# A minibinder against a class IV aminotransferase

An arginine on a surface loop marks this site on the target, a class IV aminotransferase from Bacteroidota. Around it lie further arginines and lysines, along with polar and hydrophobic side chains.

Target sequence: MRILETIQIQNGEILQISYHQARMNAARKQLWQCDNVIDLASTLVVPVEHQNGIVRCRVVYQQEIEEIQFIPYQWKNIRSIKVVEAPPIDYAIKWLERDAFTQLLQENPEVDELIITQNGWVSDATIANLAFWDGKQWLTPNTPLLKGTKRQYLLDTNQIAEKAIKVEDLKHFEKVCLINTFRDLSHEDAISL

Starting binder, 63 residues: EKEEEEEDEFLDSLRRIKRGIKKLIKDLEEKDGDSPENKEFIEILREILMKIKKVLIDYYDGI

All structures and outcomes here were computed, and none was checked by experiment. Each step made one or more replacements in the parent, the best design up to that point.

## 1. R15V and G62E

Under R15V and G62E, the predicted interface became weaker. The first replacement removed a charge from the binder's first helix, and the second added one to its C-terminal loop. Neither the starting design nor the variant could be placed reliably on the target, so no contacts explained the decline. The starting design remained the parent.

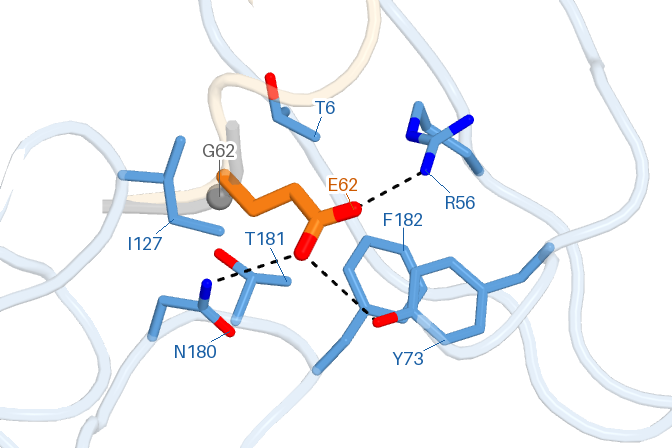
G62E near target Arg56, Ile127 and Thr181, with the old side chain in gray, the new one in orange and target residues in blue. Here and below, any dashes link polar atoms that lie close in one sampled model; the text counts only contacts that most of the models share.

## 2. K18D and Y59F

The short version for K18D and Y59F: likely worse binding in the model. One reversed a charge in the binder's first helix, and the other took the hydroxyl off a ring in the second. With the binding position still uncertain, neither could be blamed, and both were discarded.

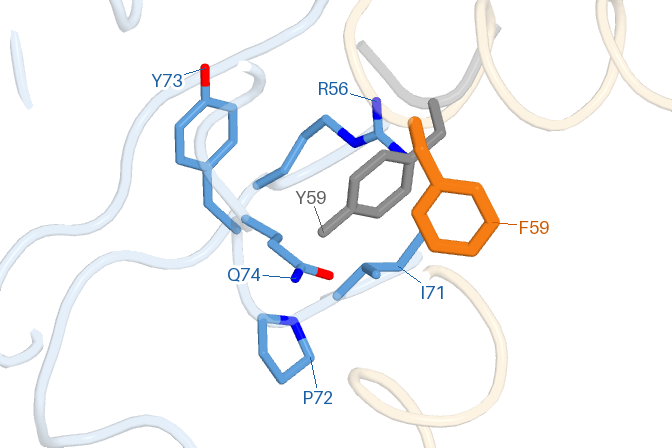
Y59F beside target Arg56, Pro72, Tyr73 and Gln74.

## 3. K54Q and I57M

K54Q and I57M gave essentially no change in predicted binding. The binder's second helix lost a positive charge and traded a branched hydrophobic side chain for a more flexible one. There were still no dependable contacts to compare, and the parent stayed.

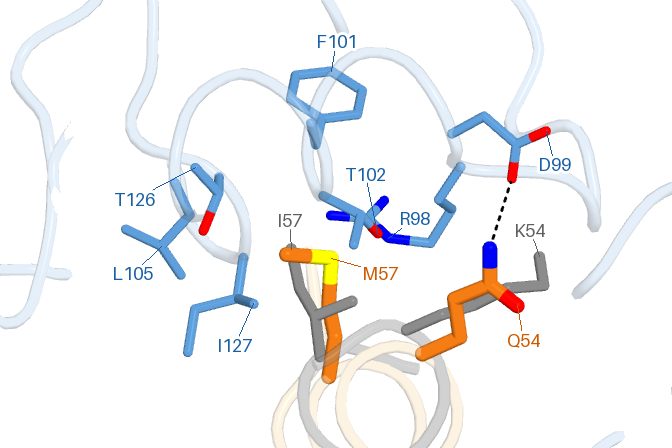
I57M and K54Q near target Asp99, Phe101, Thr102 and Leu105.

## 4. K22T

With K22T, the binder was predicted to bind more readily. The design now had a credible position on the target, yet its new Thr22, in the first helix, made no consistent contact. The benefit may therefore have been indirect. This variant became the parent.

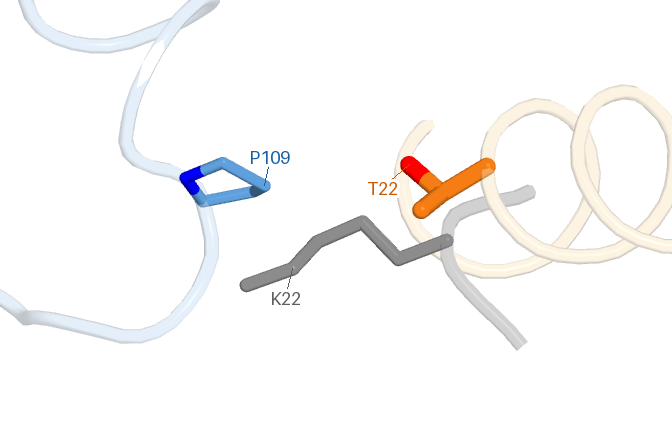
K22T shown with target Pro109.

## 5. R15K and D58Y

The R15K and D58Y variant was predicted to bind worse and was dropped. In the parent, binder Arg15 hydrogen-bonded to target Gln74. Binder Asp58, in the second helix, formed salt bridges with target Arg58 and Arg98 and a backbone hydrogen bond to Arg56. The variant had no reliable placement. Losing a carboxylate among arginines was a plausible cause, though the replacements were not separated.

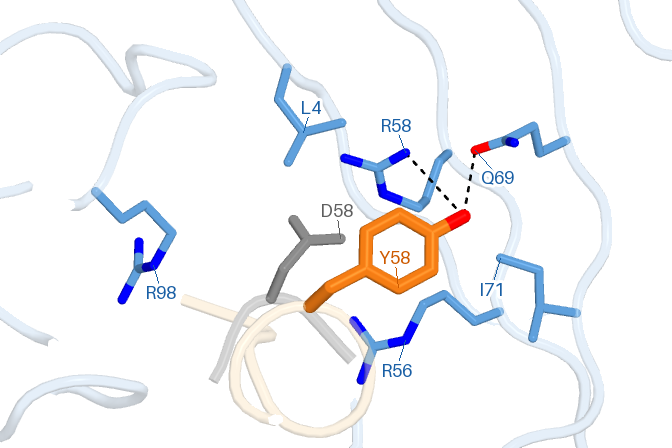
D58Y among target Arg56, Arg58 and Arg98.

## 6. D8H and M50Y

As a variant of the parent, D8H with M50Y was a far stronger predicted binder. Binder Met50 had rested against Thr102, Gln103 and Gln106 on a target helix. Tyr50 kept that packing and added hydrogen bonds to the side chain and backbone of target Asp99, although the backbone bond to Gln106 disappeared. In the binder's first helix, His8 lay against target Gln74, to which Asp8 had hydrogen-bonded.

Binder Glu3 also came to touch target Pro72, and binder Lys53 bonded to Gln106. A broad ring with a polar tip seemed well suited to the polar helix, but the gain belonged to the pair, and both were carried forward.

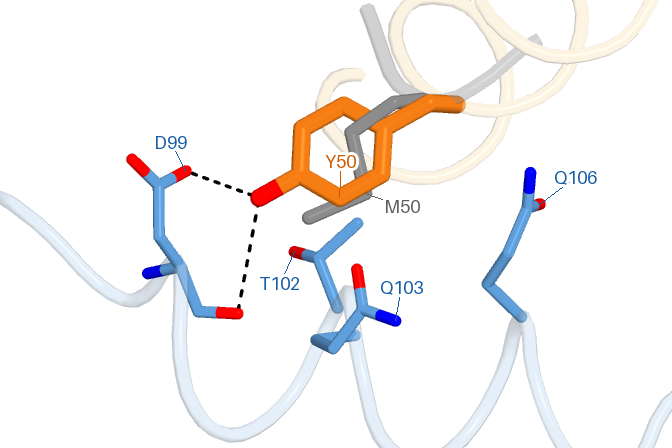
M50Y against target Asp99, Thr102, Gln103 and Gln106.

## 7. E7V and I63K

Under E7V and I63K, the modelled interface became stronger. Binder Glu7 had touched target Ile71, while Val7 covered Pro72 as well, a reasonable match of nonpolar surfaces.

At the binder's C-terminus, Lys63 kept the backbone hydrogen bond to target Arg23 and the packing on Asp124, Ala128, Asn129 and Leu146. It added a salt bridge with Asp124 and a hydrogen bond to the Ala125 backbone, and its main-chain pairing moved from Ile127 to Thr149. Binder Tyr50 lost its bond to the target's Asp99 backbone, and binder Gly62 its bond to Thr181. Both replacements entered the parent, with their separate contributions unknown.

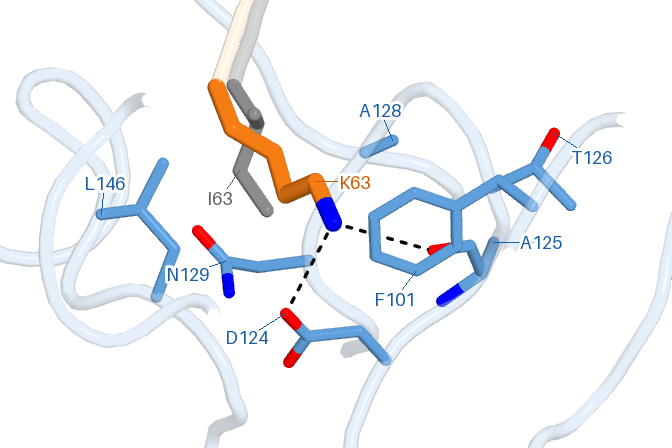
I63K among target Asp124, Ala125, Ala128, Asn129 and Leu146.

## 8. D61N and K63R

The short version for D61N and K63R: much worse predicted binding. Asp61, in the binder's terminal loop, had formed salt bridges with target Lys94 and Arg98 and packed against Arg98 and Ile127. Asparagine offered a similar shape without the charge, while arginine at 63 kept the charge but added bulk. Either could have explained why the variant no longer docked convincingly. The parent was retained.

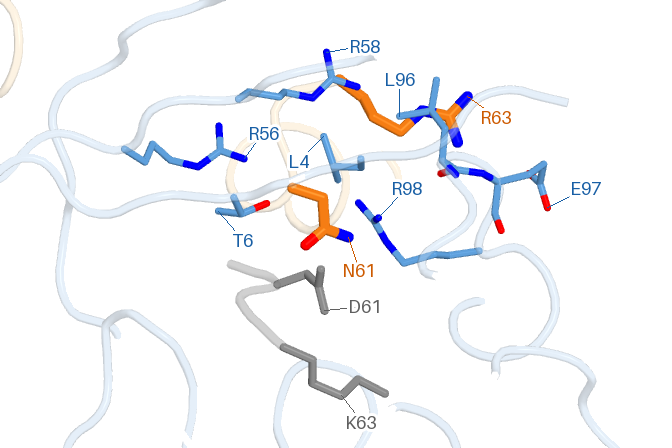
K63R and D61N laid onto the parent's pose, with target Arg56, Arg58, Leu96 and Arg98.

## 9. D58H and D61S

D58H and D61S made a far worse predicted binder. Together they removed the binder's carboxylates facing target Arg58, Lys94 and Arg98, and the variant's placement became uncertain. This suggested that the basic patch needed acidic partners, without showing which aspartate mattered more. Neither replacement was kept.

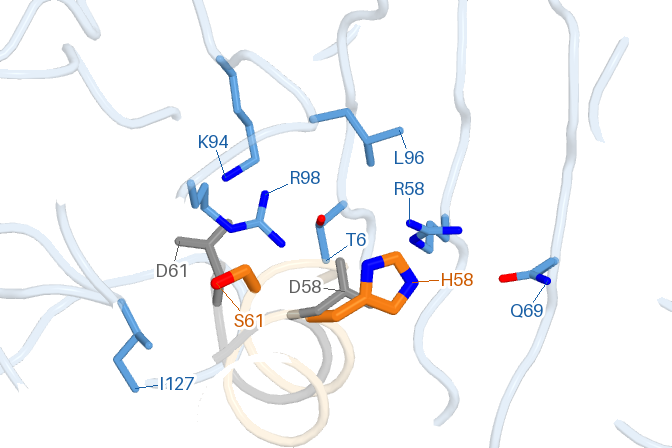
D61S and D58H laid onto the parent's pose, near target Arg58, Lys94 and Arg98.

## 10. D61G and K63I

With D61G and K63I, the binder was expected to bind less readily. Binder Gly61 only grazed target Thr6, Lys94, Arg98 and Ile127, with no salt bridges. Binder Ile63 packed against Ile127, Ala128, Leu146 and Gly148 but could not pair with Asp124. Binder Asp58 also lost its salt bridge to target Arg98.

New backbone hydrogen bonds, including ones from binder Ile57 to target Arg98 and from Ile63 to Lys94, apparently did not make up for the missing charge pairs. The variant was set aside.

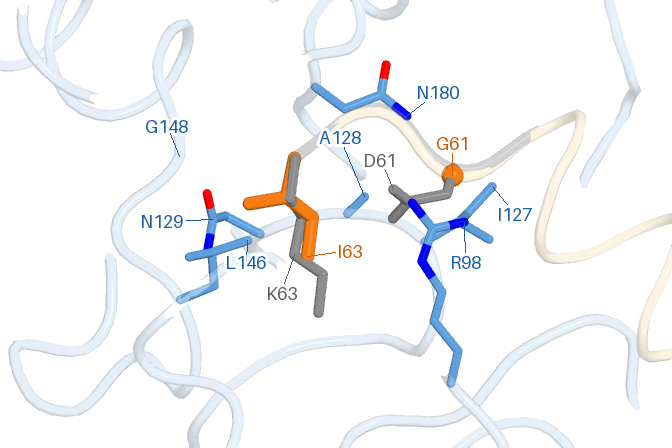
K63I and D61G with target Arg98, Ile127, Ala128 and Leu146.

## 11. Y50F and K63A

The Y50F and K63A variant showed no real gain or loss in predicted binding. Binder Phe50 packed against target Asp99, Thr102, Gln103 and Gln106 without the tyrosine's hydrogen bond. Binder Ala63 gave up the Asp124 salt bridge and most of the packing, but made backbone bonds to target Arg23 and Ile127. Elsewhere, binder Ile57 gained contact with Ile127, while binder Asp58 lost its bridge to target Arg58.

Unless the effects cancelled, neither the hydroxyl at 50 nor the charge at 63 was essential. The parent stayed.

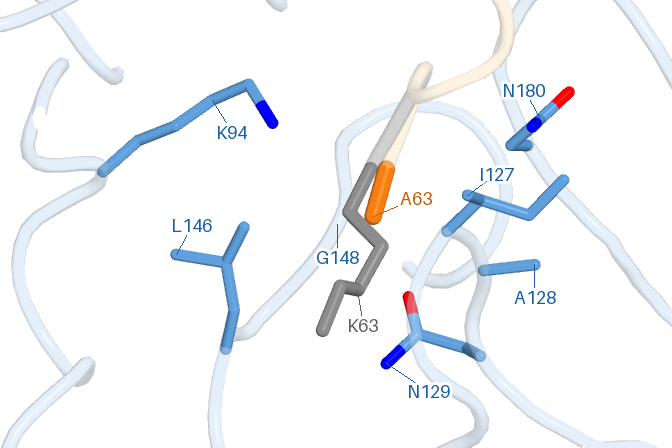
K63A near target Ile127, Ala128, Asn129 and Leu146.

## 12. R46S and D61Q

As a variant of the parent, R46S with D61Q was a much weaker predicted binder and was discarded. Arg46, in the binder's second helix, had made only a backbone hydrogen bond to target Gln106, whereas glutamine at 61 could not restore the salt bridges to target Lys94 and Arg98. The variant had no trustworthy position. Loss of Asp61 was again the likelier cause, though it was never replaced alone.

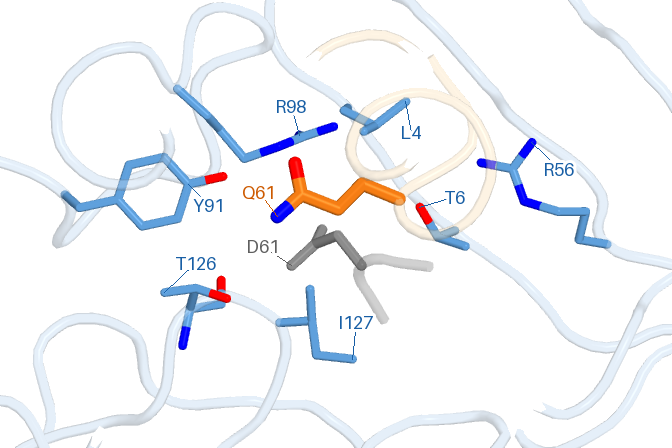
D61Q laid onto the parent's pose, near target Arg56, Arg98 and Ile127.

## 13. L11I and R15E

Under L11I and R15E, the computed interface became stronger. In the binder's first helix, Leu11 had packed against target Gln74, which Ile11 only brushed. Glu15 exchanged the arginine's hydrogen bond to Gln74 for a salt bridge with target Lys76.

That charge match plausibly outweighed several costs: binder Tyr59 lost packing on target Arg56, binder Tyr60 lost its bond to Gln74, and binder Glu3 came near the like-charged target Glu49. Both replacements were carried forward, and neither was tested alone.

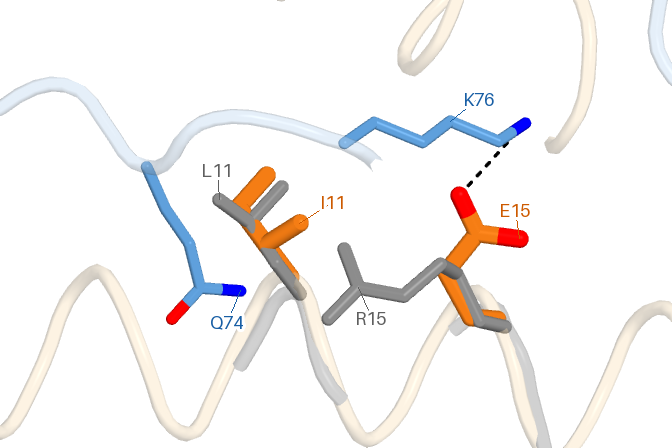
R15E and L11I beside target Gln74 and Lys76.

## 14. I57L

The short version for I57L: likely no change in predicted binding. Ile57, in the binder's second helix, had packed against target Phe101, Thr102 and Leu105. Leucine kept Phe101 and Thr102 and traded Leu105 for Thr126, while binder His8 lost a hydrogen bond to target Gln74. This largely hydrophobic patch seemed to accept either shape, and the parent was kept.

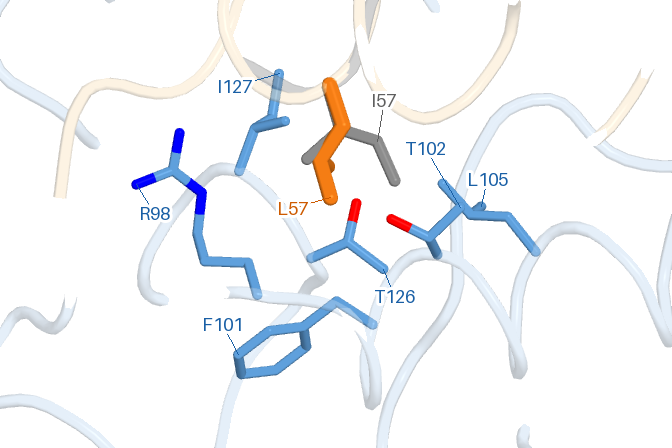
I57L against target Phe101, Thr102, Leu105 and Thr126.

## 15. E4K and I57L

E4K and I57L left predicted binding about the same. Lys4, in the binder's first helix, lay against target Pro72 just as Glu4 had, suggesting that charge mattered little there. Binder Leu57 again left target Leu105, this time reaching Ile127 as well as Thr126. Neither replacement was adopted.

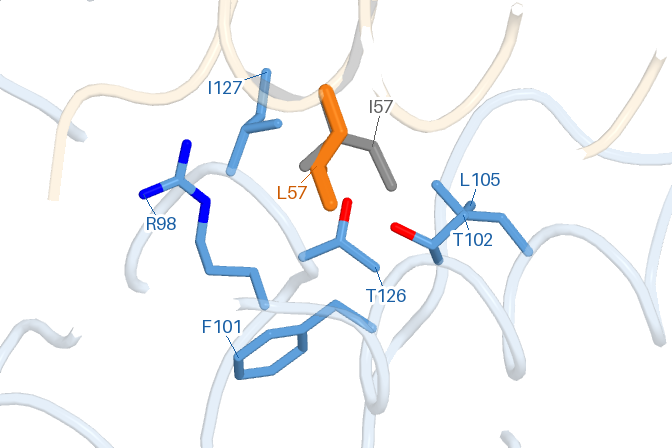
I57L with target Phe101, Thr102, Thr126 and Ile127.

## What the target wants from a binder

The best design came from step 13 and carried E7V, D8H, L11I, R15E, K22T, M50Y and I63K. Its interface was modelled with confidence, and its predicted binding was far better than at the start.

Final sequence: EKEEEEVHEFIDSLERIKRGITKLIKDLEEKDGDSPENKEFIEILREILYKIKKVLIDYYDGK

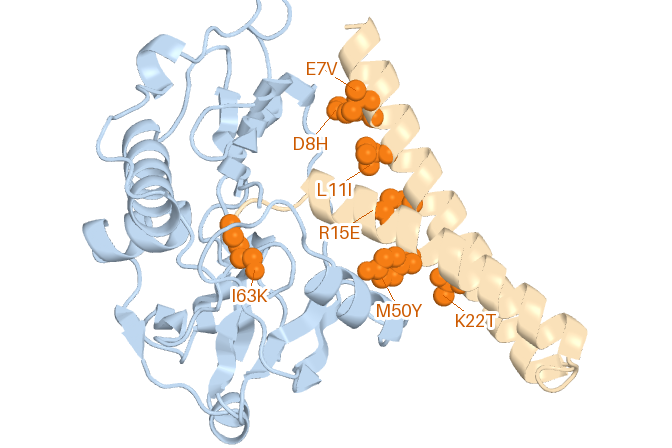
The final complex, with the target in pale blue, the binder in pale orange and side chains that differ from the start as orange spheres.

The predictions favored aspartates at binder positions 58 and 61, facing target Arg56, Arg58, Lys94 and Arg98. Along the target helix, they favored an aromatic ring at binder position 50 and isoleucine or leucine at 57. In the binder's first helix, the preferred combination had valine at 7 over target Ile71 and Pro72, histidine at 8 against Gln74, and glutamate at 15 opposite Lys76. Threonine at 22 helped without a steady contact.

Binder Tyr59 and Tyr60 bonded to the target's Pro72–Gln74 backbone, and the terminal residues also made main-chain bonds. Lysine at binder position 63 complemented target Asp124, although alanine was tolerated alongside Y50F. The clearest thing to avoid was removing the charge at binder position 58 or 61: every such variant was predicted to bind worse, though each also carried a second replacement.